# Refining an antibody Fv against an SCP2 domain protein

The target was an SCP2 sterol-binding domain-containing protein from a Deltaproteobacteria bacterium.

Target sequence: MVTTFQPTTASAAVEGLPQVFDPAAAAGVEAVILFDLSGREPGQWTVVLHDGTCRVMHGRTMEPTVTLVMDSDVWLAIARGEKSGRDAFMNGEYQVNGDLMFMMRFGKIFPVS

Starting heavy and light chains, each numbered sequentially: VH: QVQLQESGAEVMKPGASVKISCKATGYTSKIKAIEWMKQRPGGGLEYIGEIIINYNVAYYNEKFKGKATFTADTSSNTAYMQLSSLTSEDSAVYYCARSHGGLQYWGQGTTLTVSS VL: DIELTQSPATLSVTPGDSVSLSCRASQSIGSKLHWYQQKSHEPPRLLIKYASTLLSGIPSRFSGSGSGTDFTLSINSVETEDFGMYFCGQVYSNVRTFGGGTKLEIK

Co-folded model of the target and the binder:
């Protein structure tokens, strides 16, 4: 049985990342991800990955290893599986600052539908 | 090997504050997280929160905001938890714990007794 | 908060018996459940992570199963060292919660 991840807001999509987090795919990963969202639901969230765990905090609480700068509607569409995160990045729909190699693993660490 | 050493047992009066320490040794990682748990007599475990020592960033279970305060000394890899305004409900064993390398490590526990 | 209900509260058995311990979550948590053992005057010890993954160094007589809301810890052929308390804990939400425990005791 797979828990269906279908957030209805961009904030819920960030805060729900622990639900879809795959600890096996994140083996050996230590990352601090800043979500820097604009548009309809502006805000910042810090997501910390360490030792097979995933924790979400409101705001910029730590110096990030990677920053995702994107419109909240783009994020919500990616989180709902309605838009490919890879295609959106290649088309310039969001920016990644910092550890680009980590982003190659992002989809496996957080599999959405 | 990772080891977590907690400070010794405490006996306190209601209304006082206490500070419990947890010293981590054995290796270094980029994100040095220590979790805190409370266990009352009868075995129930409660999650208090987490501190990331090297960033000095804490996350609290809402239930313990105002009761517990986390601080850290990065140079000694030591996490601290202060419990304020003590009542008999705070009497418990307090554990620090850390996950690393697919394993989990726990301190030996600090027994806190709050009595008149 | 996600509530975890363990049953039974106490399980009295003879060494060699096989047993199953239940943990029920108040909502679906996928497989994000851990099992812990705690002996008298010791800290808890993680036995099984993510419902079914046995940690290194834990005897193979321990196993875990389940997903969603219903989870089971099984011990095949209980040994004398297995008596003690068993807790489930969820890691689905930011705030961990634990079950009330099952005491495994000698009959």
């Amino acid at each position: 049985m797979v828990t269906t991840f279908q957030p209805t807001t961009a904030s819920a999509a960030v805060e729900g990342l622990p639900q879809v987090f795959d600890p096996a795919a994140a083996a050996g990963v230590e990352a601090v991800i800043l979500f820097d969202l604009s548009g309809r639901e502006p805000g910042q969230w810090t997501v910390v990955l360490h030792d097979g765990t995933c924790r979400v905090m409101h705001g910029r609480t730590m110096e990030p290893t990677v920053t995702l700068v994107m419109d909240s509607d783009v994020w919500l569409a990616i989180a709902r599986g309605e838009k490919s995160g890879r295609d959106a990045f290649m088309n310039g729909e969001y920016q990644v600052n910092g550890d680009l190699m980590f982003m190659m693993r992002f989809g496996k660490i957080f599999p959405v539908s | 090997q990772v080891q977590l050493q907690e400070s010794g047992a405490e006996v306190m009066k209601p209304g006082a504050s206490v500070k419990i320490s947890c010293k981590a040794t054995g290796y270094t990682s980029k994100i040095k997280a220590i979790e805190w748990m409370k266990q009352r007599p009868g075995g129930g475990l409660e999650y208090i929160g987490e501190i990331i020592i090297n960033y000095n960033v804490a996350y609290y279970n809402e239930k313990f905001k105002g009761k517990a305060t986390f601080t850290a000394d990065t140079s000694s890899n030591t996490a601290y938890m202060q419990l304020s305004s003590l009542t008999s409900e705070d009497s418990a064993v307090y554990y620090c714990a850390r996950s690393h390398g697919g394993l989990q490590y726990w301190g030996q526990g600090t027994t806190l007794t709050v009595s008149s | 908060d996600i509530e975890l209900t363990q049953s039974p509260a106490t399980l009295s058995v003879t060494p060699g018996d096989s047993v199953s311990l239940s943990c029920r979550a108040s909502q679906s948590i996928g497989s994000k459940l851990h099992w812990y053992q705690q002996k008298s005057h010791e800290p808890p010890r993680l036995l099984i992570k993510y419902a079914s993954t046995l940690l290194s160094g834990i005897p193979s007589r321990f196993s875990g199963s389940g997903s969603g809301t219903d989870f089971t810890l099984s011990i095949n052929s209980v040994e004398t060292e297995d008596f003690g308390m068993y807790f489930c804990g969820q890691v689905y939400s930011n705030v961990r919660t634990f079950g009330g425990g099952t005491k495994l005791e000698i009959k």

Every structure and binding outcome described here was predicted by computation, and none was measured.

## Step 1: Heavy I31L and V57F

Heavy Ile31 rested against target Glu30, Val48 and His50, and heavy Val57 against target Met57, Thr61 and Met62. Together, I31L and V57F were predicted to be unfavorable for binding, so the starting design remained the parent sequence, the one carried forward.

Phe57 kept the same partners, but Leu31 traded target Val48 for Val32, and heavy Ala33 lost target His50. Disturbed packing around that histidine may have been the cost.

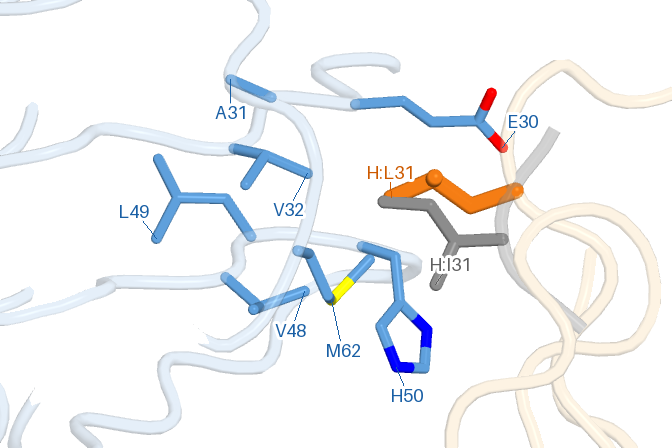
Heavy I31L, with the old side chain gray, the new one orange, and target residues including Glu30, Val48 and His50 blue. Here and below, any dashes link polar atoms that lie close in one sampled model; the text goes by what most predictions agree on, which may be fewer bonds.

## Step 2: Heavy A33S and light N94Y

Heavy Ala33 touched target His50, while light Asn94 hydrogen-bonded to target Arg55 and Val56. The A33S and N94Y changes seemed to hurt predicted binding badly and were dropped. The binder could not be placed reliably, which left the cause open.

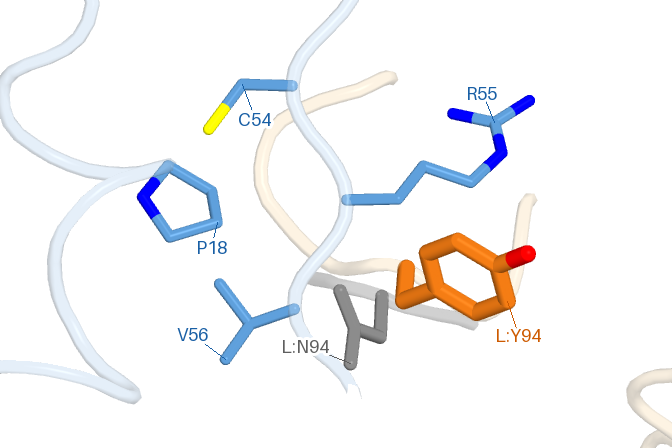
Light N94Y near target Pro18, Arg55 and Val56.

## Step 3: Heavy I31L, Y55L and S99R

Heavy Ile31 lay on target Glu30, Val48 and His50, heavy Tyr55 met target Met62, and heavy Ser99 grazed target Asp51. With the binder carrying I31L, Y55L and S99R, its affinity was expected to fall steeply, and the parent sequence stayed. No dependable complex emerged to show which change was responsible.

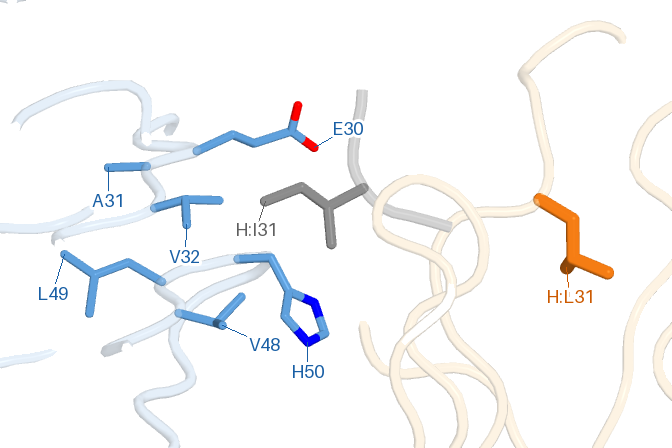
Heavy I31L laid onto the parent sequence's pose, near target Glu30, Val48 and His50.

## Step 4: Heavy I31H

This time only heavy Ile31 changed, beside target Glu30, Val48 and His50. The predicted effect of I31H on affinity was strongly detrimental, and it was discarded. The new contacts were uncertain, but a flat, polar ring plausibly substituted poorly for a branched hydrocarbon against target Val48.

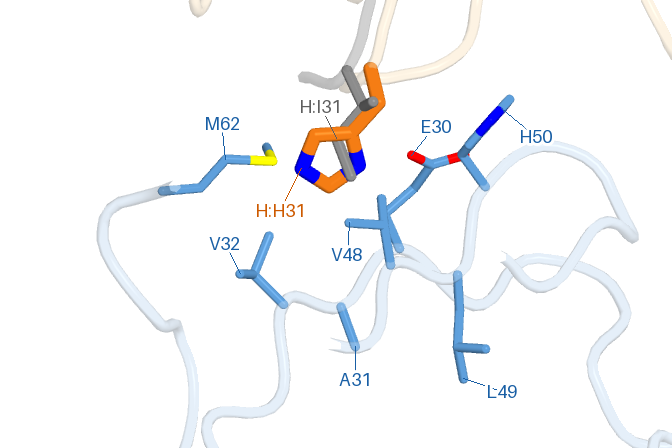
Heavy I31H beside target Glu30, Val48 and His50.

## Step 5: Heavy Y55L

The ring of heavy Tyr55 leaned on target Met62. With Y55L, the modelled complex seemed far more loosely bound, so tyrosine stayed. No trustworthy placement was found. Aromatic rings pair well with methionine sulfur, which may explain why leucine fell short. This change alone could have accounted for step 3.

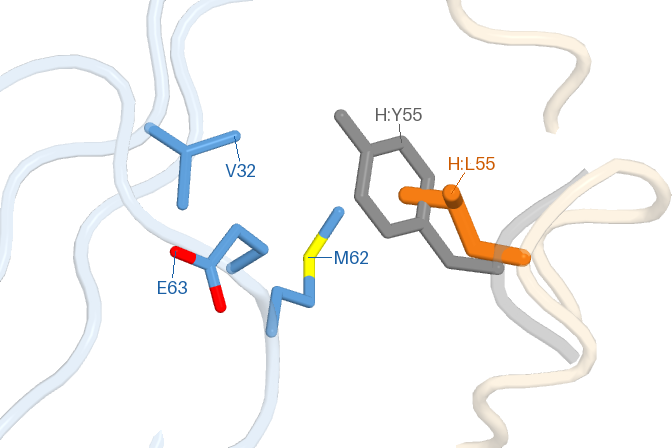
Heavy Y55L near target Val32, Met62 and Glu63.

## Step 6: Heavy S29A and I52L

Heavy Ser29 brushed target Glu30, and heavy Ile52 sat against target Val48 and Met62. Here S29A and I52L kept predicted binding about steady and were not adopted. Both replacements retained their partners, which probably explains the tolerance. A new backbone hydrogen bond from heavy Gly101 to target Asp51 brought no net gain.

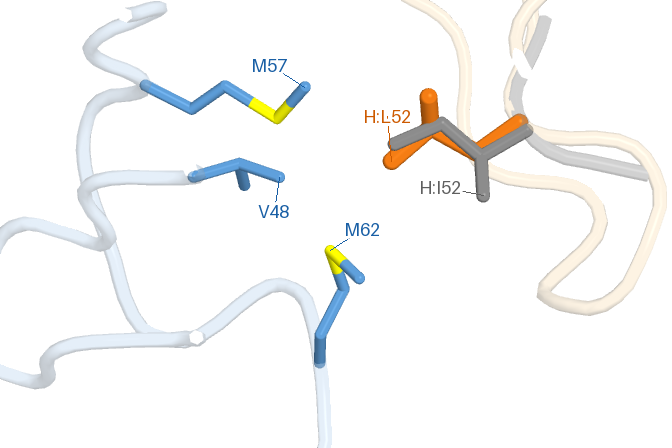
Heavy I52L among target Val48, Met57 and Met62.

## Step 7: Heavy I31W

Tryptophan replaced heavy Ile31 in its seat on target Glu30, Val48 and His50. I31W was computed to be unfavorable for binding and was set aside.

The large ring reached target Ala31, Val32 and Met62 but left Val48, while heavy Lys30 lost its hold on target Glu30. The extra bulk apparently came at its neighbors' expense.

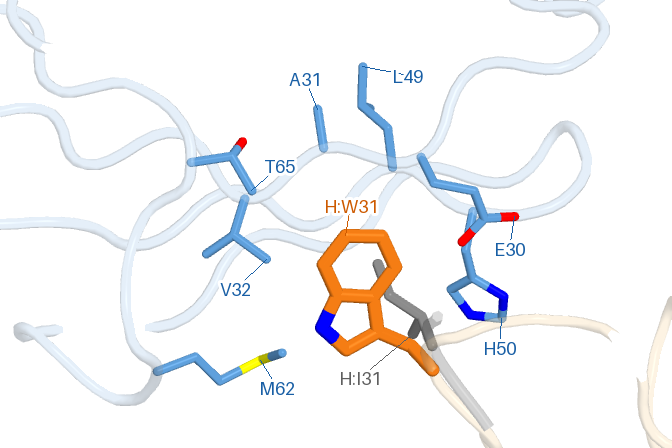
Heavy I31W near target Glu30, Val32, His50 and Met62.

## Step 8: Heavy A33Q, light Y50I and light N94E

Heavy Ala33 contacted target His50, light Tyr50 engaged target Pro23 and Gly52, and light Asn94 bonded to target Arg55 and Val56. The three changes seemed to hurt modelled binding severely, and none was kept. Without a reliable structure, their effects could not be separated.

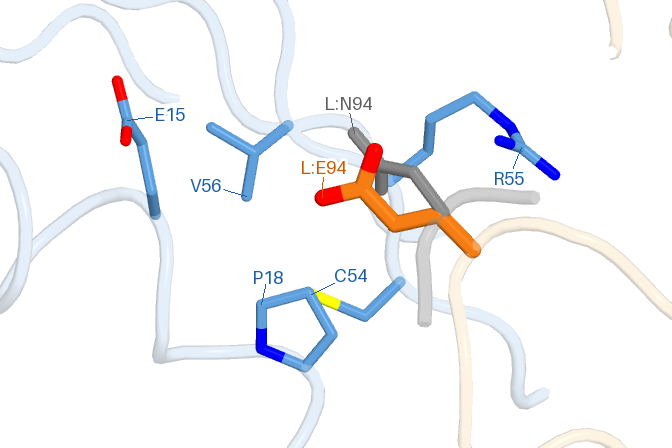
Light N94E near target Glu15, Arg55 and Val56.

## Step 9: Light S28K and Y50F

Light Ser28 had no lasting target contact. Light Tyr50 lay against target Pro23 and hydrogen-bonded to the backbone of target Gly52. For a binder carrying S28K and Y50F, affinity was expected to hold about steady, so the parent sequence stood.

Lys28 stayed free, while Phe50 kept the proline contact without the hydrogen bond. The ring therefore seemed to matter more than its hydroxyl.

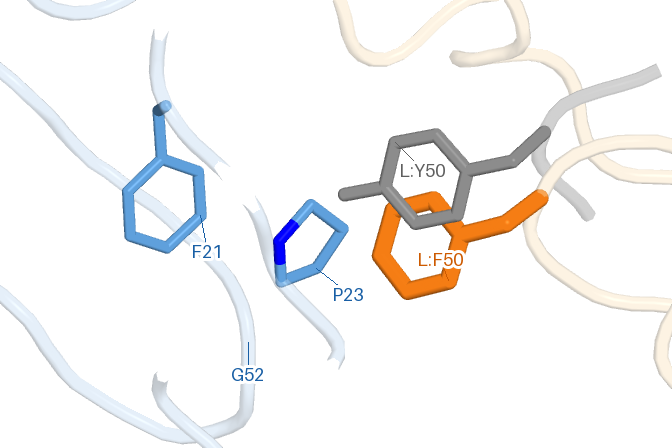
Light Y50F beside target Phe21, Pro23 and Gly52.

## Step 10: Heavy S29L and A33D

Heavy Ser29 skimmed target Glu30, and heavy Ala33 abutted target His50. The computed effect of S29L and A33D on affinity was highly detrimental, and both were dropped. The geometry was unresolved, although repulsion between Asp33 and nearby target Asp51 was one possible cause.

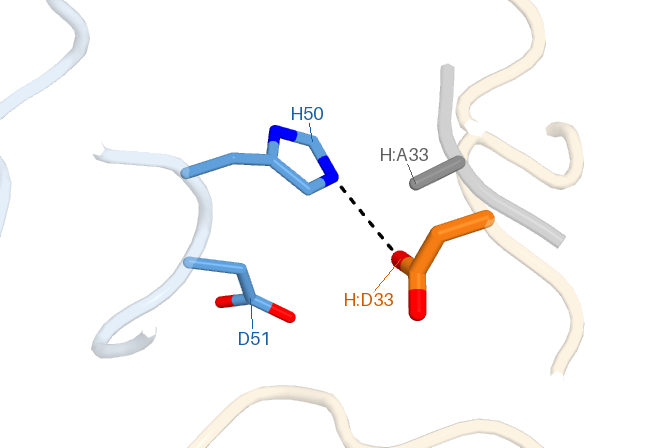
Heavy A33D near target His50 and Asp51.

## Step 11: Light Y92N and N94Q

Light Tyr92 packed against and hydrogen-bonded to target Gln19, while light Asn94 bonded to target Arg55 and Val56. With Y92N and N94Q, the predicted complex seemed more tightly bound, and this variant became the parent sequence.

Asn92 only grazed the target. Gln94 preserved the hydrogen bonds and added packing against target Pro18, Arg55 and Val56. Its longer reach may have helped, though neither change was tested alone.

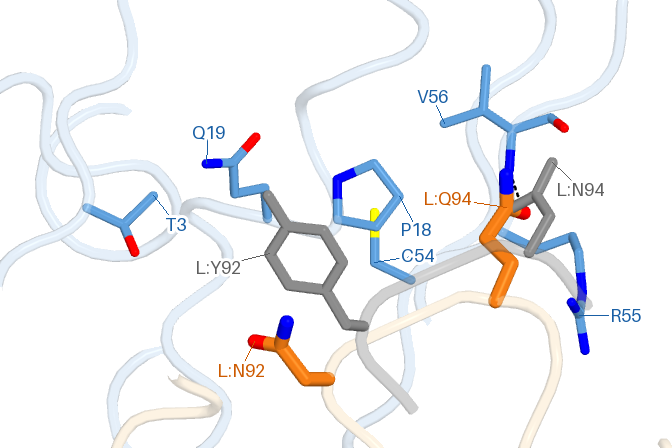
Light N94Q and Y92N near target Pro18, Gln19, Arg55 and Val56.

## Step 12: Heavy S29Y, heavy I31K and light Y50L

Heavy Ser29 just reached target Glu30, heavy Ile31 covered target Glu30, Val48 and His50, and light Tyr50 met target Pro23. Here S29Y, I31K and Y50L lowered predicted binding sharply and were rejected. The binder had no clear placement. Putting a charge at heavy 31 or losing the ring at light 50 could have contributed.

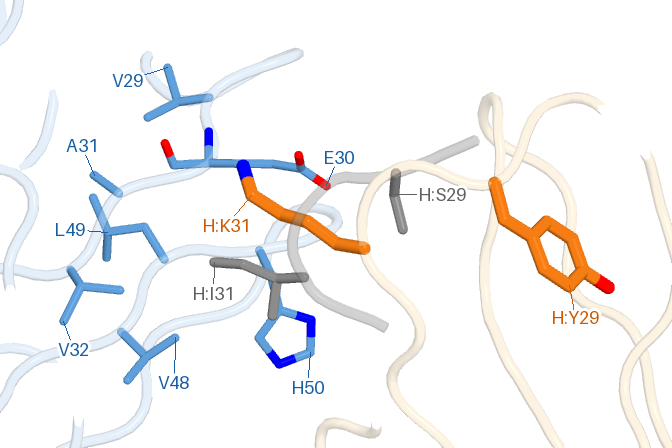
Heavy I31K and S29Y laid onto the parent sequence's pose, near target Glu30, Val48 and His50.

## Step 13: Heavy N56D and L103Q

Neither heavy Asn56 nor heavy Leu103 consistently touched the target. N56D with L103Q was predicted to be very unfavorable for binding and was not kept.

The binder shifted. Heavy Glu35 gained a salt bridge to target Arg55, but heavy Tyr47 lost its hydrogen bond there, and heavy Lys30 and Ile31 lost contacts with target Glu30. The replaced residues may have supported the loops indirectly.

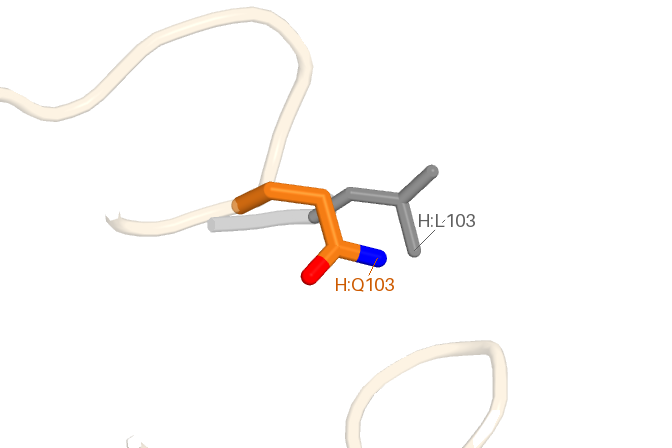
Heavy L103Q, with no target residue close enough to draw.

## Step 14: Heavy S99R

Heavy Ser99 made only glancing contact with target Asp51. The S99R change seemed to help predicted binding and entered the parent sequence.

Arg99 formed a salt bridge with target Asp51, hydrogen-bonded to its backbone and touched target Thr53. Heavy Arg98 gave up its own bridge, while the backbones of heavy Gly101 and Gly102 bonded to the aspartate. The long, positive side chain probably helped settle the loop around this acid, a benefit hidden in step 3.

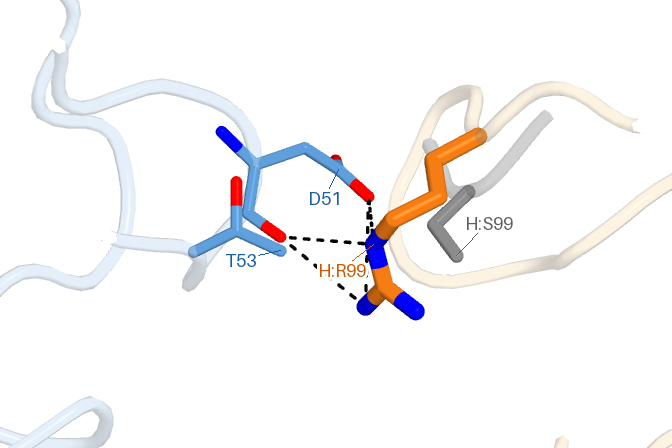
Heavy S99R beside target Asp51 and Thr53.

## Step 15: Heavy V57A, light N92Y and light Q94N

Heavy Val57 sat on target Met57, Thr61 and Met62. Light Asn92 brushed target Pro18 and Gln19, and light Gln94 engaged target Pro18, Arg55 and Val56. With the binder carrying V57A and both light-chain reversions, its affinity was expected to rise, giving a new parent sequence.

Ala57 kept valine's partners, Tyr92 regained its grip on target Gln19, and Asn94 bonded to target Arg55 and Val56. The smaller alanine may have allowed closer seating, but its contribution was not isolated.

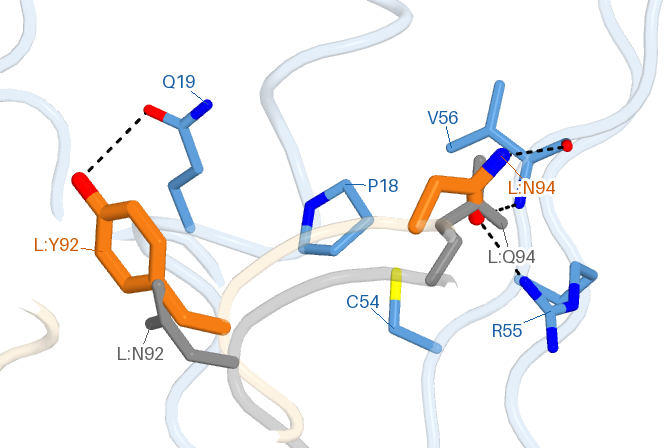
Light Q94N and N92Y near target Pro18, Gln19, Arg55 and Val56.

## Step 16: Heavy A57V and light S93Q

Heavy Ala57 nestled against target Met57, Thr61 and Met62, and light Ser93 skimmed target Pro18. The expected effect of A57V and S93Q on affinity was severely detrimental, so both were discarded.

Val57 missed target Met62, Gln93 found no stable partner, and heavy Ser29 and Ile31 lost target Glu30. Either larger side chain might have unseated the binder.

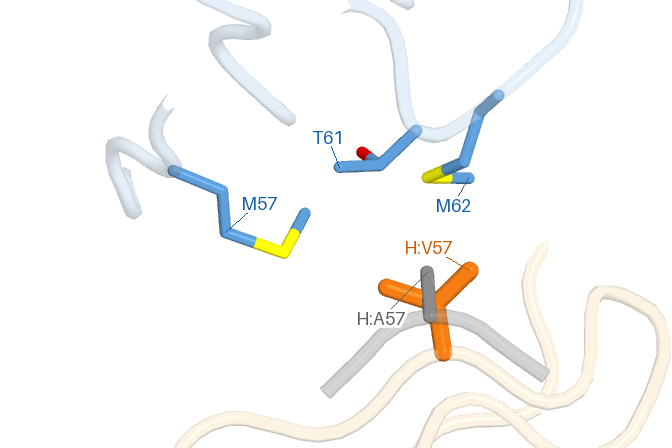
Heavy A57V beside target Met57, Thr61 and Met62.

## Step 17: Heavy G102E

The backbone of heavy Gly102 hydrogen-bonded to target Asp51. With G102E, the modelled complex seemed about as tightly bound, and glycine stayed. Glu102 lost that bond, but a new one between heavy Glu50 and target His50 perhaps compensated.

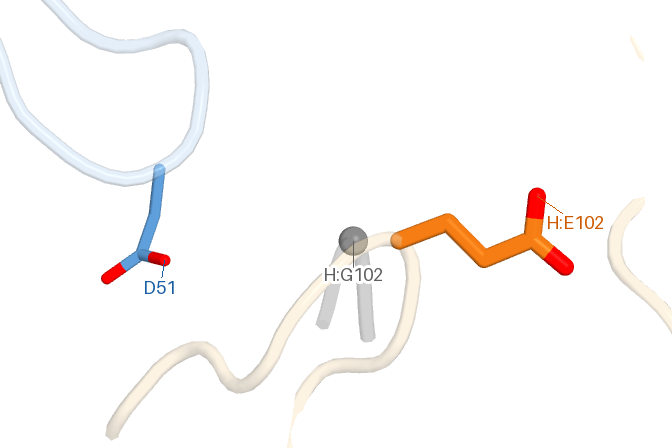
Heavy G102E near target Asp51.

## Step 18: Heavy Y59E and light N94Y

Heavy Tyr59 lay against target Arg55 and Met57, while light Asn94 touched target Pro18 and bonded to target Arg55 and Val56. Here Y59E and N94Y greatly lowered computed binding, leaving the parent sequence in place.

Both new residues reached target His58 and lost target Arg55, and contacts with target Glu30 also fell away. The looser hold on the arginine likely contributed.

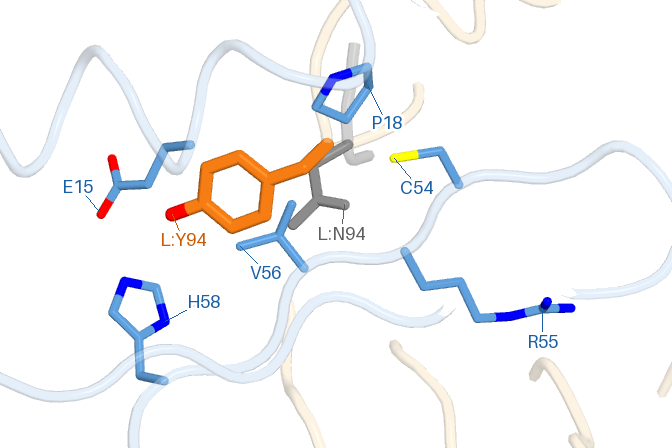
Light N94Y near target Arg55, Val56 and His58.

## The final design

The best design came from step 15. It differed from the start only by heavy V57A and S99R, yet was predicted to bind far better, with a confidently modelled interface.

Final sequence: VH: QVQLQESGAEVMKPGASVKISCKATGYTSKIKAIEWMKQRPGGGLEYIGEIIINYNAAYYNEKFKGKATFTADTSSNTAYMQLSSLTSEDSAVYYCARRHGGLQYWGQGTTLTVSS VL: DIELTQSPATLSVTPGDSVSLSCRASQSIGSKLHWYQQKSHEPPRLLIKYASTLLSGIPSRFSGSGSGTDFTLSINSVETEDFGMYFCGQVYSNVRTFGGGTKLEIK

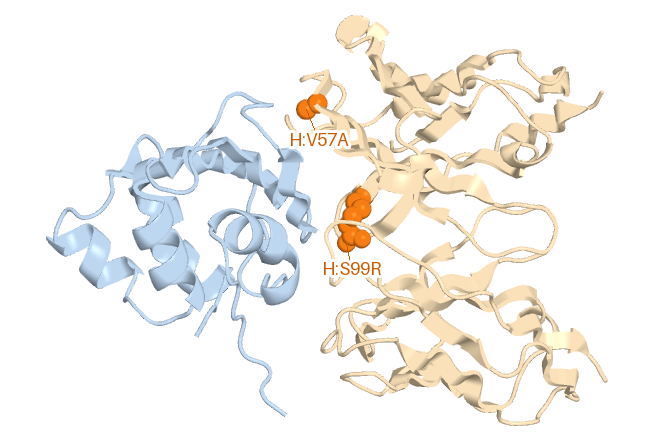
The final complex, with the target pale blue, the binder pale orange and side chains differing from the start as orange spheres.

## What the target wanted

In the heavy chain, the predictions favored arginine at 99 beside target Asp51 and isoleucine at 31 against target Val48 and His50. Around target Met57 and Met62, they favored an aliphatic residue at heavy 52, tyrosine at heavy 55 and probably alanine at heavy 57. Heavy Tyr47, Glu50 and Tyr59 surrounded target Arg55, although light Arg96 left a like charge nearby.

In the light chain, the best models had Lys32 bonding to the target backbone, an aromatic ring at 50 against target Pro23, and asparagine or glutamine at 94. Light Tyr92 engaged target Gln19 but appeared replaceable.

The predictions argued against replacing heavy Ile31 or removing the ring of heavy Tyr55. Less certainly, because these changes came in groups, they disfavored enlarging heavy Ala33, putting tyrosine at light 94, adding acids at heavy 56 or 59, and making heavy Leu103 polar.